# Mutations in a minibinder against a DUF5615 family PIN-like protein

Target, a DUF5615 family PIN-like protein from Nostocales: MPDDVVLQYATKMGRILITENRQDFIDLHRTISNHAGLIIFKSDRDYAGKVKAIIDFLNEDSRTLQNRLLRVMKQNIKEIGQIFVVQEYGKS

Starting minibinder: QEEEARILVEVTIRTKNGNVRVFIVAPGEGDEEEAEERALEFARLLAKSSLDSPALIVLIRLQ

Predicted structure:
Amino acid sequence: MPDDVVLQYATKMGRILITENRQDFIDLHRTISNHAGLIIFKSDRDYAGKVKAIIDFLNEDSRTLQNRLLRVMKQNIKEIGQIFVVQEYGKS
Amino acid sequence: QEEEARILVEVTIRTKNGNVRVFIVAPGEGDEEEAEERALEFARLLAKSSLDSPALIVLIRLQ
């Protein structure tokens, strides 16, 4: 089953789609004008860090994720080390 | 003959801004059993972070 059909199903059900398949979903986000929200991350087994970043974002940003693409990114913070943060695609 | 299915893991999470419903999807390529296991592991961690009540995890086979 192709990724566009999966995204269409999630959109119909009103569900945010979370996946590690980044490039195909970036392309879909650029071409599809309506979806319930996309969260993408790189293949990496540190799931706890990614989940924390996502939960922190959802607790802090009260807006709907409709038509938004969020990337879970690893950052190096001086004195702390590596953490994950959420960055919205297409915004600086 | 059935078409190749996709595995979605549904989680509803209570946040400070209300309920959030998500599908976690493994890539459509590679080892399907490992991909399902990773999606379930991710889902369990999300469910553990839900406020106030245990989140329900539902596995959906989409054909």

All structures and changes in binding described here come from computational prediction, not laboratory measurement.

## Round 1: A26D

Ala26, on the binder's second strand, has no steady contact with the target. With A26D, predicted binding is up relative to the starting design, and the mutant becomes the current lead.

Asp26 rests against target Thr19, hydrogen bonds to it, and pairs its backbone with target Ile18. The strand also shifts register by one residue: binder Val22 and Ile24 take over the backbone pairing with target Ile16 and Ile18 from Arg21 and Phe23. Binder Asn19 reaches target Ser62, while binder Ile13 and Thr15 lose their contacts. The gain may come from this new alignment as much as from the aspartate itself.

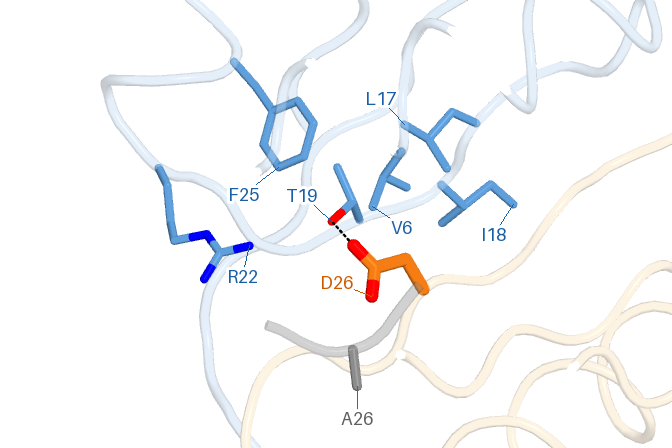
A26D near target Leu17, Ile18, Thr19 and Arg22, with the old side chain in gray, the new one in orange and target residues in blue. Here and below, any dashes link polar atoms that lie close in one sampled model; the text goes by what most predictions agree on, which may be fewer bonds.

## Round 2: E4N

Glu4, in the binder's N-terminal loop, only grazes target Met1. The modelled interface with E4N is likely worse than that of the current lead, and the mutation is dropped.

Asn4 forms a backbone hydrogen bond with target Met1. Farther away, binder Asn19 leaves target Ser62, and binder Ile13 and Thr15 regain their starting contacts. This suggests a partial return to the starting arrangement, although the local contacts do not explain the decline.

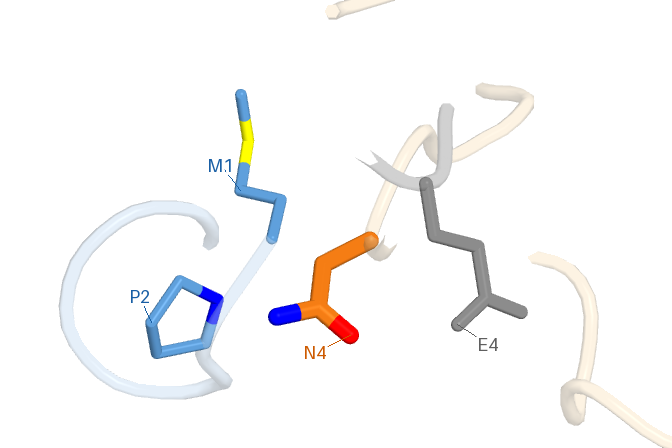
E4N beside target Met1 and Pro2.

## Round 3: R6E and R21M

Arg6, on the binder's first strand, forms a salt bridge with target Asp3, hydrogen bonds to the Met1 backbone, and touches Met1 and Val6. Binder Arg21, on the second strand, lies against target Ile16 and Leu58 and hydrogen bonds to the backbone of Asp61 and Arg63. The binder carrying R6E and R21M is predicted to underperform the current lead, and neither mutation is kept.

Glu6 still touches target Met1 and Val6 but loses the salt bridge and hydrogen bond. Met21 lies against target Arg15 and pairs with the Ile16 backbone, as in the starting register. Losing the arginines' polar contacts plausibly loosens both ends of the interface, but the two effects cannot be separated.

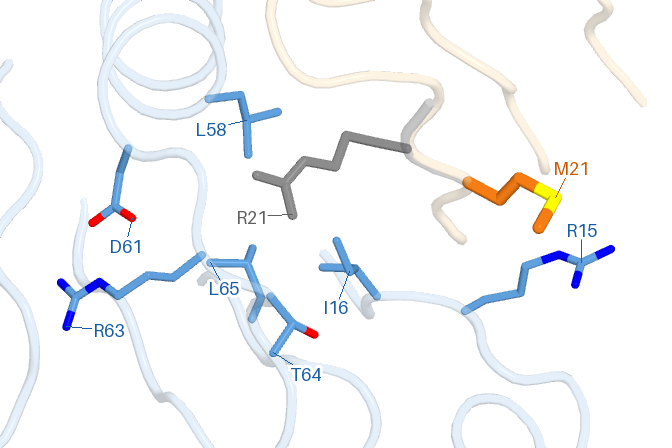
R21M with target Arg15, Ile16, Leu58, Asp61 and Arg63.

## Round 4: V25I and E41A

Val25, on the binder's second strand, is marginally in contact with target Ile18, and Glu41, on the binder's helix, leans on target Tyr47. Together, V25I and E41A make predicted binding no different, so the current lead stands.

Ile25 makes fuller contact with target Ile18, and Ala41 still reaches Tyr47. Unless the effects cancel, neither the extra methyl group nor the glutamate's charge appears to matter much.

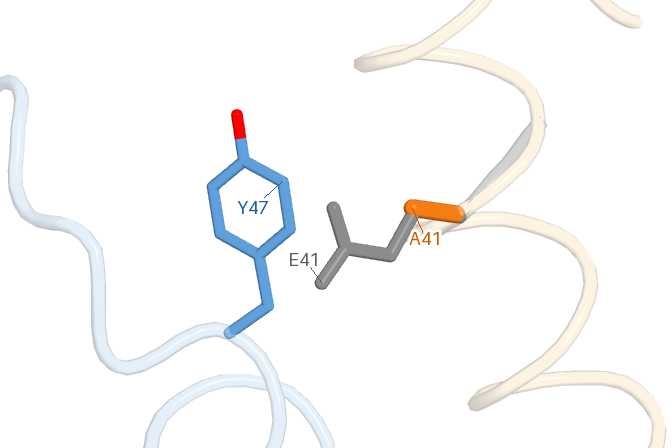
E41A next to target Tyr47.

## Round 5: F42W

Phe42 projects from the binder's helix into a largely hydrophobic patch formed by target Ile18, Phe41, Tyr47, Lys50, Val51 and Ile54. Introducing F42W is expected to leave binding intact, and the current lead retains phenylalanine.

Trp42 keeps these partners except Tyr47. The patch seems to accommodate either aromatic side chain without rewarding the larger one.

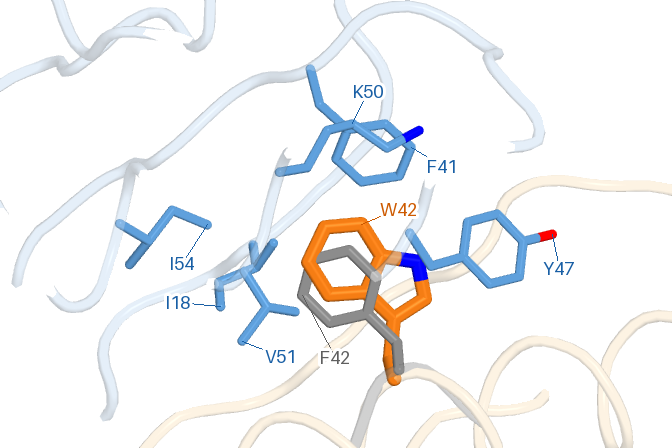
F42W among target Ile18, Phe41, Tyr47, Lys50, Val51 and Ile54.

## Round 6: D26L

Binder Asp26 hydrogen bonds to target Thr19 and pairs with the Ile18 backbone. With D26L, computed affinity will probably stay put, so Asp26 remains.

Leu26 gives up those hydrogen bonds but contacts target Thr19, Phe41 and Tyr47. Hydrophobic burial may make up for the lost polar contacts, and a negative charge appears unnecessary here. Binder Asn19 again leaves target Ser62, so that loss alone is unlikely to account for rounds 2 and 3.

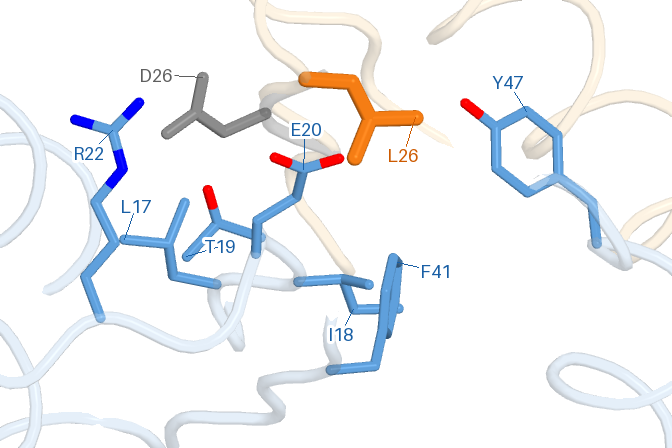
D26L near target Ile18, Thr19, Phe41 and Tyr47.

## Round 7: E29S and R38K

Glu29, in the loop after the binder's second strand, forms a salt bridge with target Arg22, while Arg38, on the binder's helix, lies against target Tyr47. With E29S and R38K, predicted binding is flat against the current lead, and the pair is set aside.

Ser29 has no stable partner, and Lys38 preserves the contact with target Tyr47. The salt bridge seems dispensable, as is common for ion pairs on flexible loops.

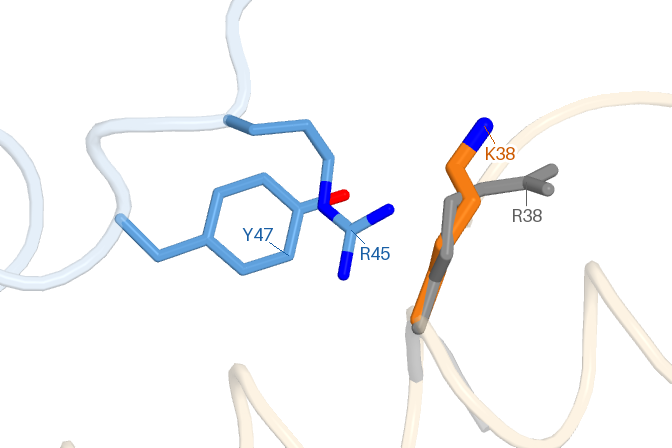
R38K beside target Arg45 and Tyr47.

## Round 8: V22T and E41H

Binder Val22 touches target Arg15 and pairs with the Ile16 backbone, and binder Glu41 contacts target Tyr47. The modelled interface with V22T and E41H is likely equal to that of the current lead, which is retained.

Both new residues reproduce these contacts, although binder Phe42 loses target Lys50. Threonine is β-branched like valine and probably supports the strand equally well. Position 41 again appears permissive.

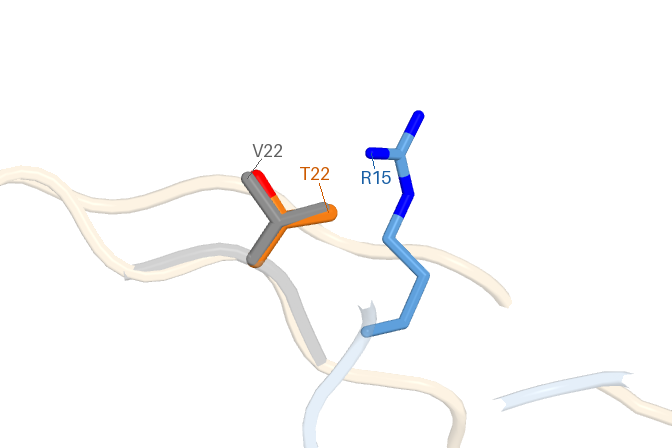
V22T next to target Arg15.

## Round 9: P27M and S49E

Pro27, just past the binder's second strand, makes no lasting target contact, and Ser49, on the binder's helix, touches target Ile55. The binder carrying P27M and S49E is predicted to outperform the current lead and replaces it.

Met27 reaches target Phe41 and Tyr47, Glu49 maintains the contact with Ile55, and binder Leu46 now meets Ile55 as well. Methionine's flexible, nonpolar side chain suits aromatic neighbors, and glutamate generally favors helices more than serine does. Either mutation, or both, could supply the gain.

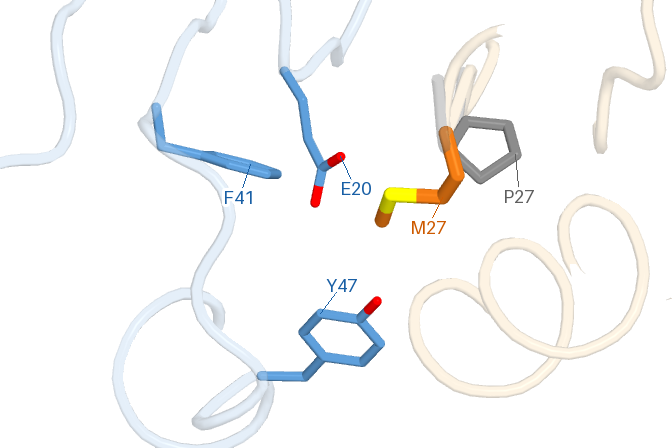
P27M with target Glu20, Phe41 and Tyr47.

## Round 10: R38K

In the current lead, binder Arg38 forms a salt bridge with target Glu20 and lies along Arg45 and Tyr47. R38K makes no appreciable difference to predicted binding and is not adopted.

Lys38 keeps the salt bridge and the Tyr47 contact, losing only target Arg45. A long, positively charged side chain of either kind seems sufficient.

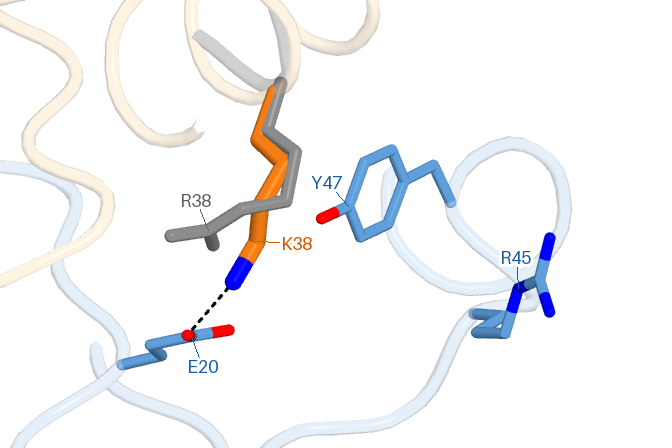
R38K among target Glu20, Arg45 and Tyr47.

## Round 11: E4N

Binder Glu4 still only brushes target Met1. Introducing E4N into this lead is expected to leave binding unchanged, and Glu4 stays.

Asn4 is just as loosely associated with target Met1. The penalty in round 2 therefore seems to depend on the rest of the binder, rather than on an essential contact made by the glutamate.

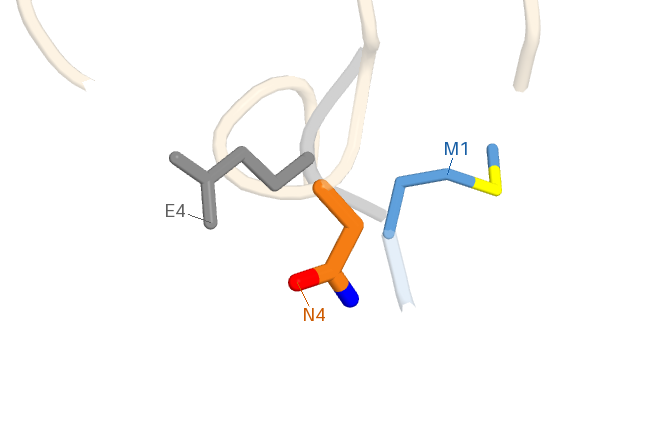
E4N beside target Met1.

## Round 12: A5S and R38K

Ala5, in the binder's N-terminal loop, has no consistent target partner, whereas binder Arg38 engages target Glu20, Arg45 and Tyr47. With A5S and R38K, predicted affinity will probably hold steady, and neither is carried forward.

Ser5 also finds no partner, and Lys38 behaves as in round 10. The added hydroxyl apparently contributes nothing to the interface.

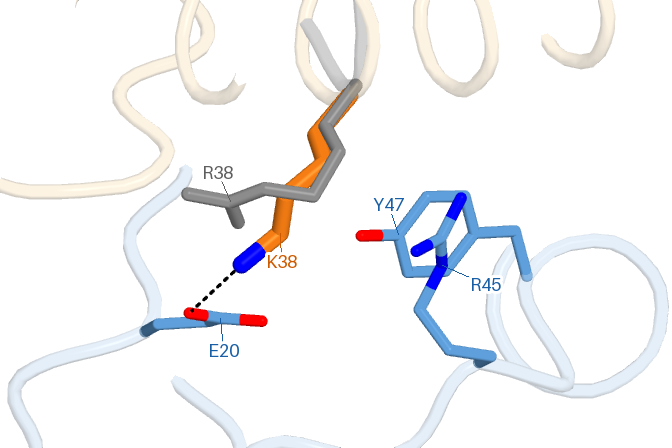
R38K near target Glu20, Arg45 and Tyr47.

## Round 13: E4N and R38K

Binder Glu4 sits at the fringe of target Met1, and binder Arg38 bridges to target Glu20 beside Arg45 and Tyr47. With both E4N and R38K, computed binding is level with the current lead, which stays in place.

Asn4 gains a backbone hydrogen bond to target Met1, Lys38 holds Glu20 and Tyr47, and binder Leu46 slips off target Ile55. These small changes appear to have no net effect, consistent with each mutation alone in this lead.

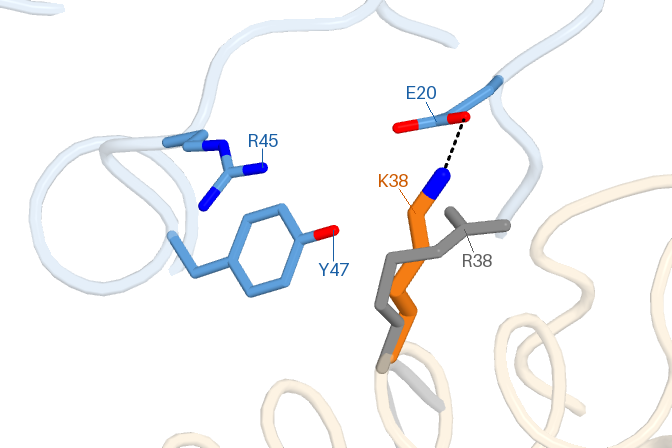
R38K alongside target Glu20, Arg45 and Tyr47.

## Round 14: G30D

Gly30, in the loop leading to the binder's helix, has no steady contact with the target. The modelled interface with G30D is likely on a par with that of the current lead, and the mutation is not kept.

Asp30 likewise stays clear of the target. Neighboring binder Glu29 comes close to the like-charged target Glu20 at no evident cost, perhaps because the loop is mobile.

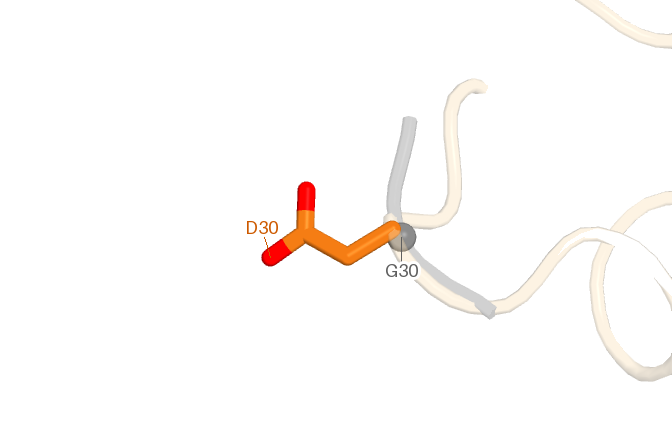
G30D, with no target residue close enough to be drawn.

## Round 15: E29R

In the current lead, binder Glu29 hydrogen bonds to the backbone of target Met1. The binder carrying E29R is predicted to match the current lead, so Glu29 is retained.

Arg29 forms a salt bridge with target Asp3 instead. Tolerance of charge reversal here, and of serine in round 7, suggests that this position contributes little.

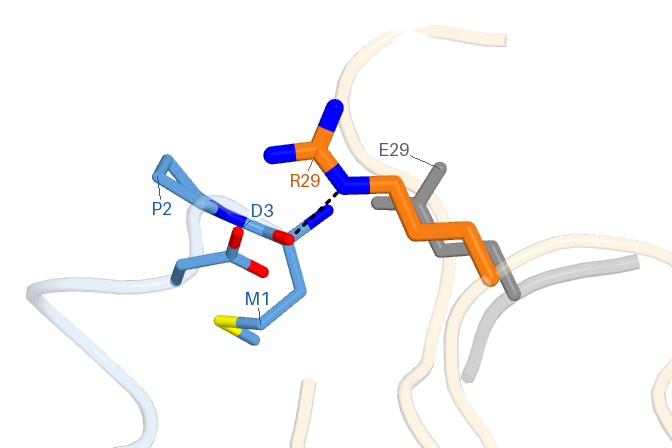
E29R near target Met1, Pro2 and Asp3.

## Round 16: F23W and I24V

Both residues lie in the middle of the binder's second strand. Phe23 contacts target Ile16, Ile18 and Leu58, while Ile24 contacts target Tyr9, Ala10, Arg15 and Leu17 and pairs with the backbone of Ile16 and Ile18. F23W with I24V makes predicted binding far weaker, and both are rejected.

Trp23 additionally reaches target Ile39 and Ile54. Val24 keeps the backbone pairing but loses Tyr9 and Ala10, and binder Asn17 and Asn19 lose hydrogen bonds to target Asn59 and Ser62. Tryptophan may crowd one face of the strand while valine underfills the other, though neither is tested alone.

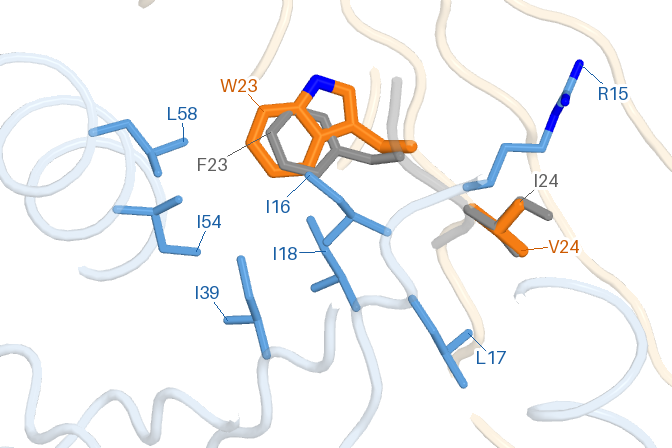
F23W and I24V with target Arg15, Ile16, Leu17, Ile18, Ile39, Ile54 and Leu58.

## Final design

The best design overall carries A26D, P27M and S49E. Its interface is modelled with confidence, and it is predicted to bind better than the starting design.

Final sequence: QEEEARILVEVTIRTKNGNVRVFIVDMGEGDEEEAEERALEFARLLAKESLDSPALIVLIRLQ

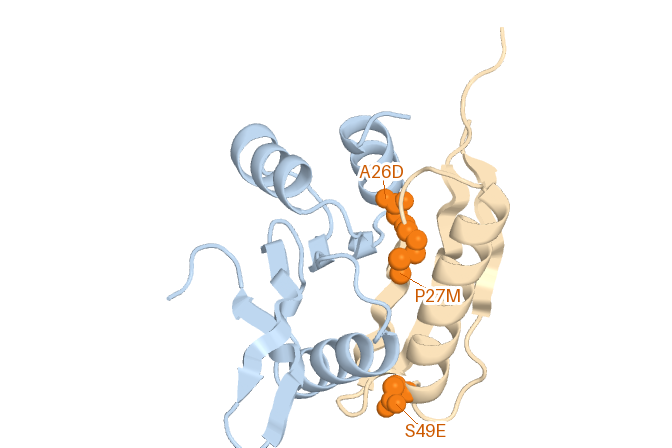
The whole final complex, with the target in pale blue, the binder in pale orange and side chains that differ from the start as orange spheres.

The predictions favor a binder strand paired with the backbone of target Ile16 and Ile18, with Phe23 and Ile24 filling the hydrophobic surfaces on either side. Binder position 22 accepts valine or threonine, and position 26 accepts aspartate or leucine against target Thr19. On the binder's helix, an aromatic residue at 42 and leucines at 45 and 46 cover the patch around target Tyr47, Val51 and Ile55. Met27, against target Phe41 and Tyr47, is favored in combination with Glu49.

At the edges, the models favor binder Arg6 near target Asp3 and binder Arg21 near the backbone of target Asp61 and Arg63, with either arginine or lysine at binder position 38 facing target Glu20. Substitutions at binder positions 5, 29, 30 and 41 bring no predicted benefit, and asparagine at 4 is neutral at best. The changes to avoid, on these predictions, are replacing Arg6 and Arg21 together and, above all, enlarging position 23 while shortening position 24.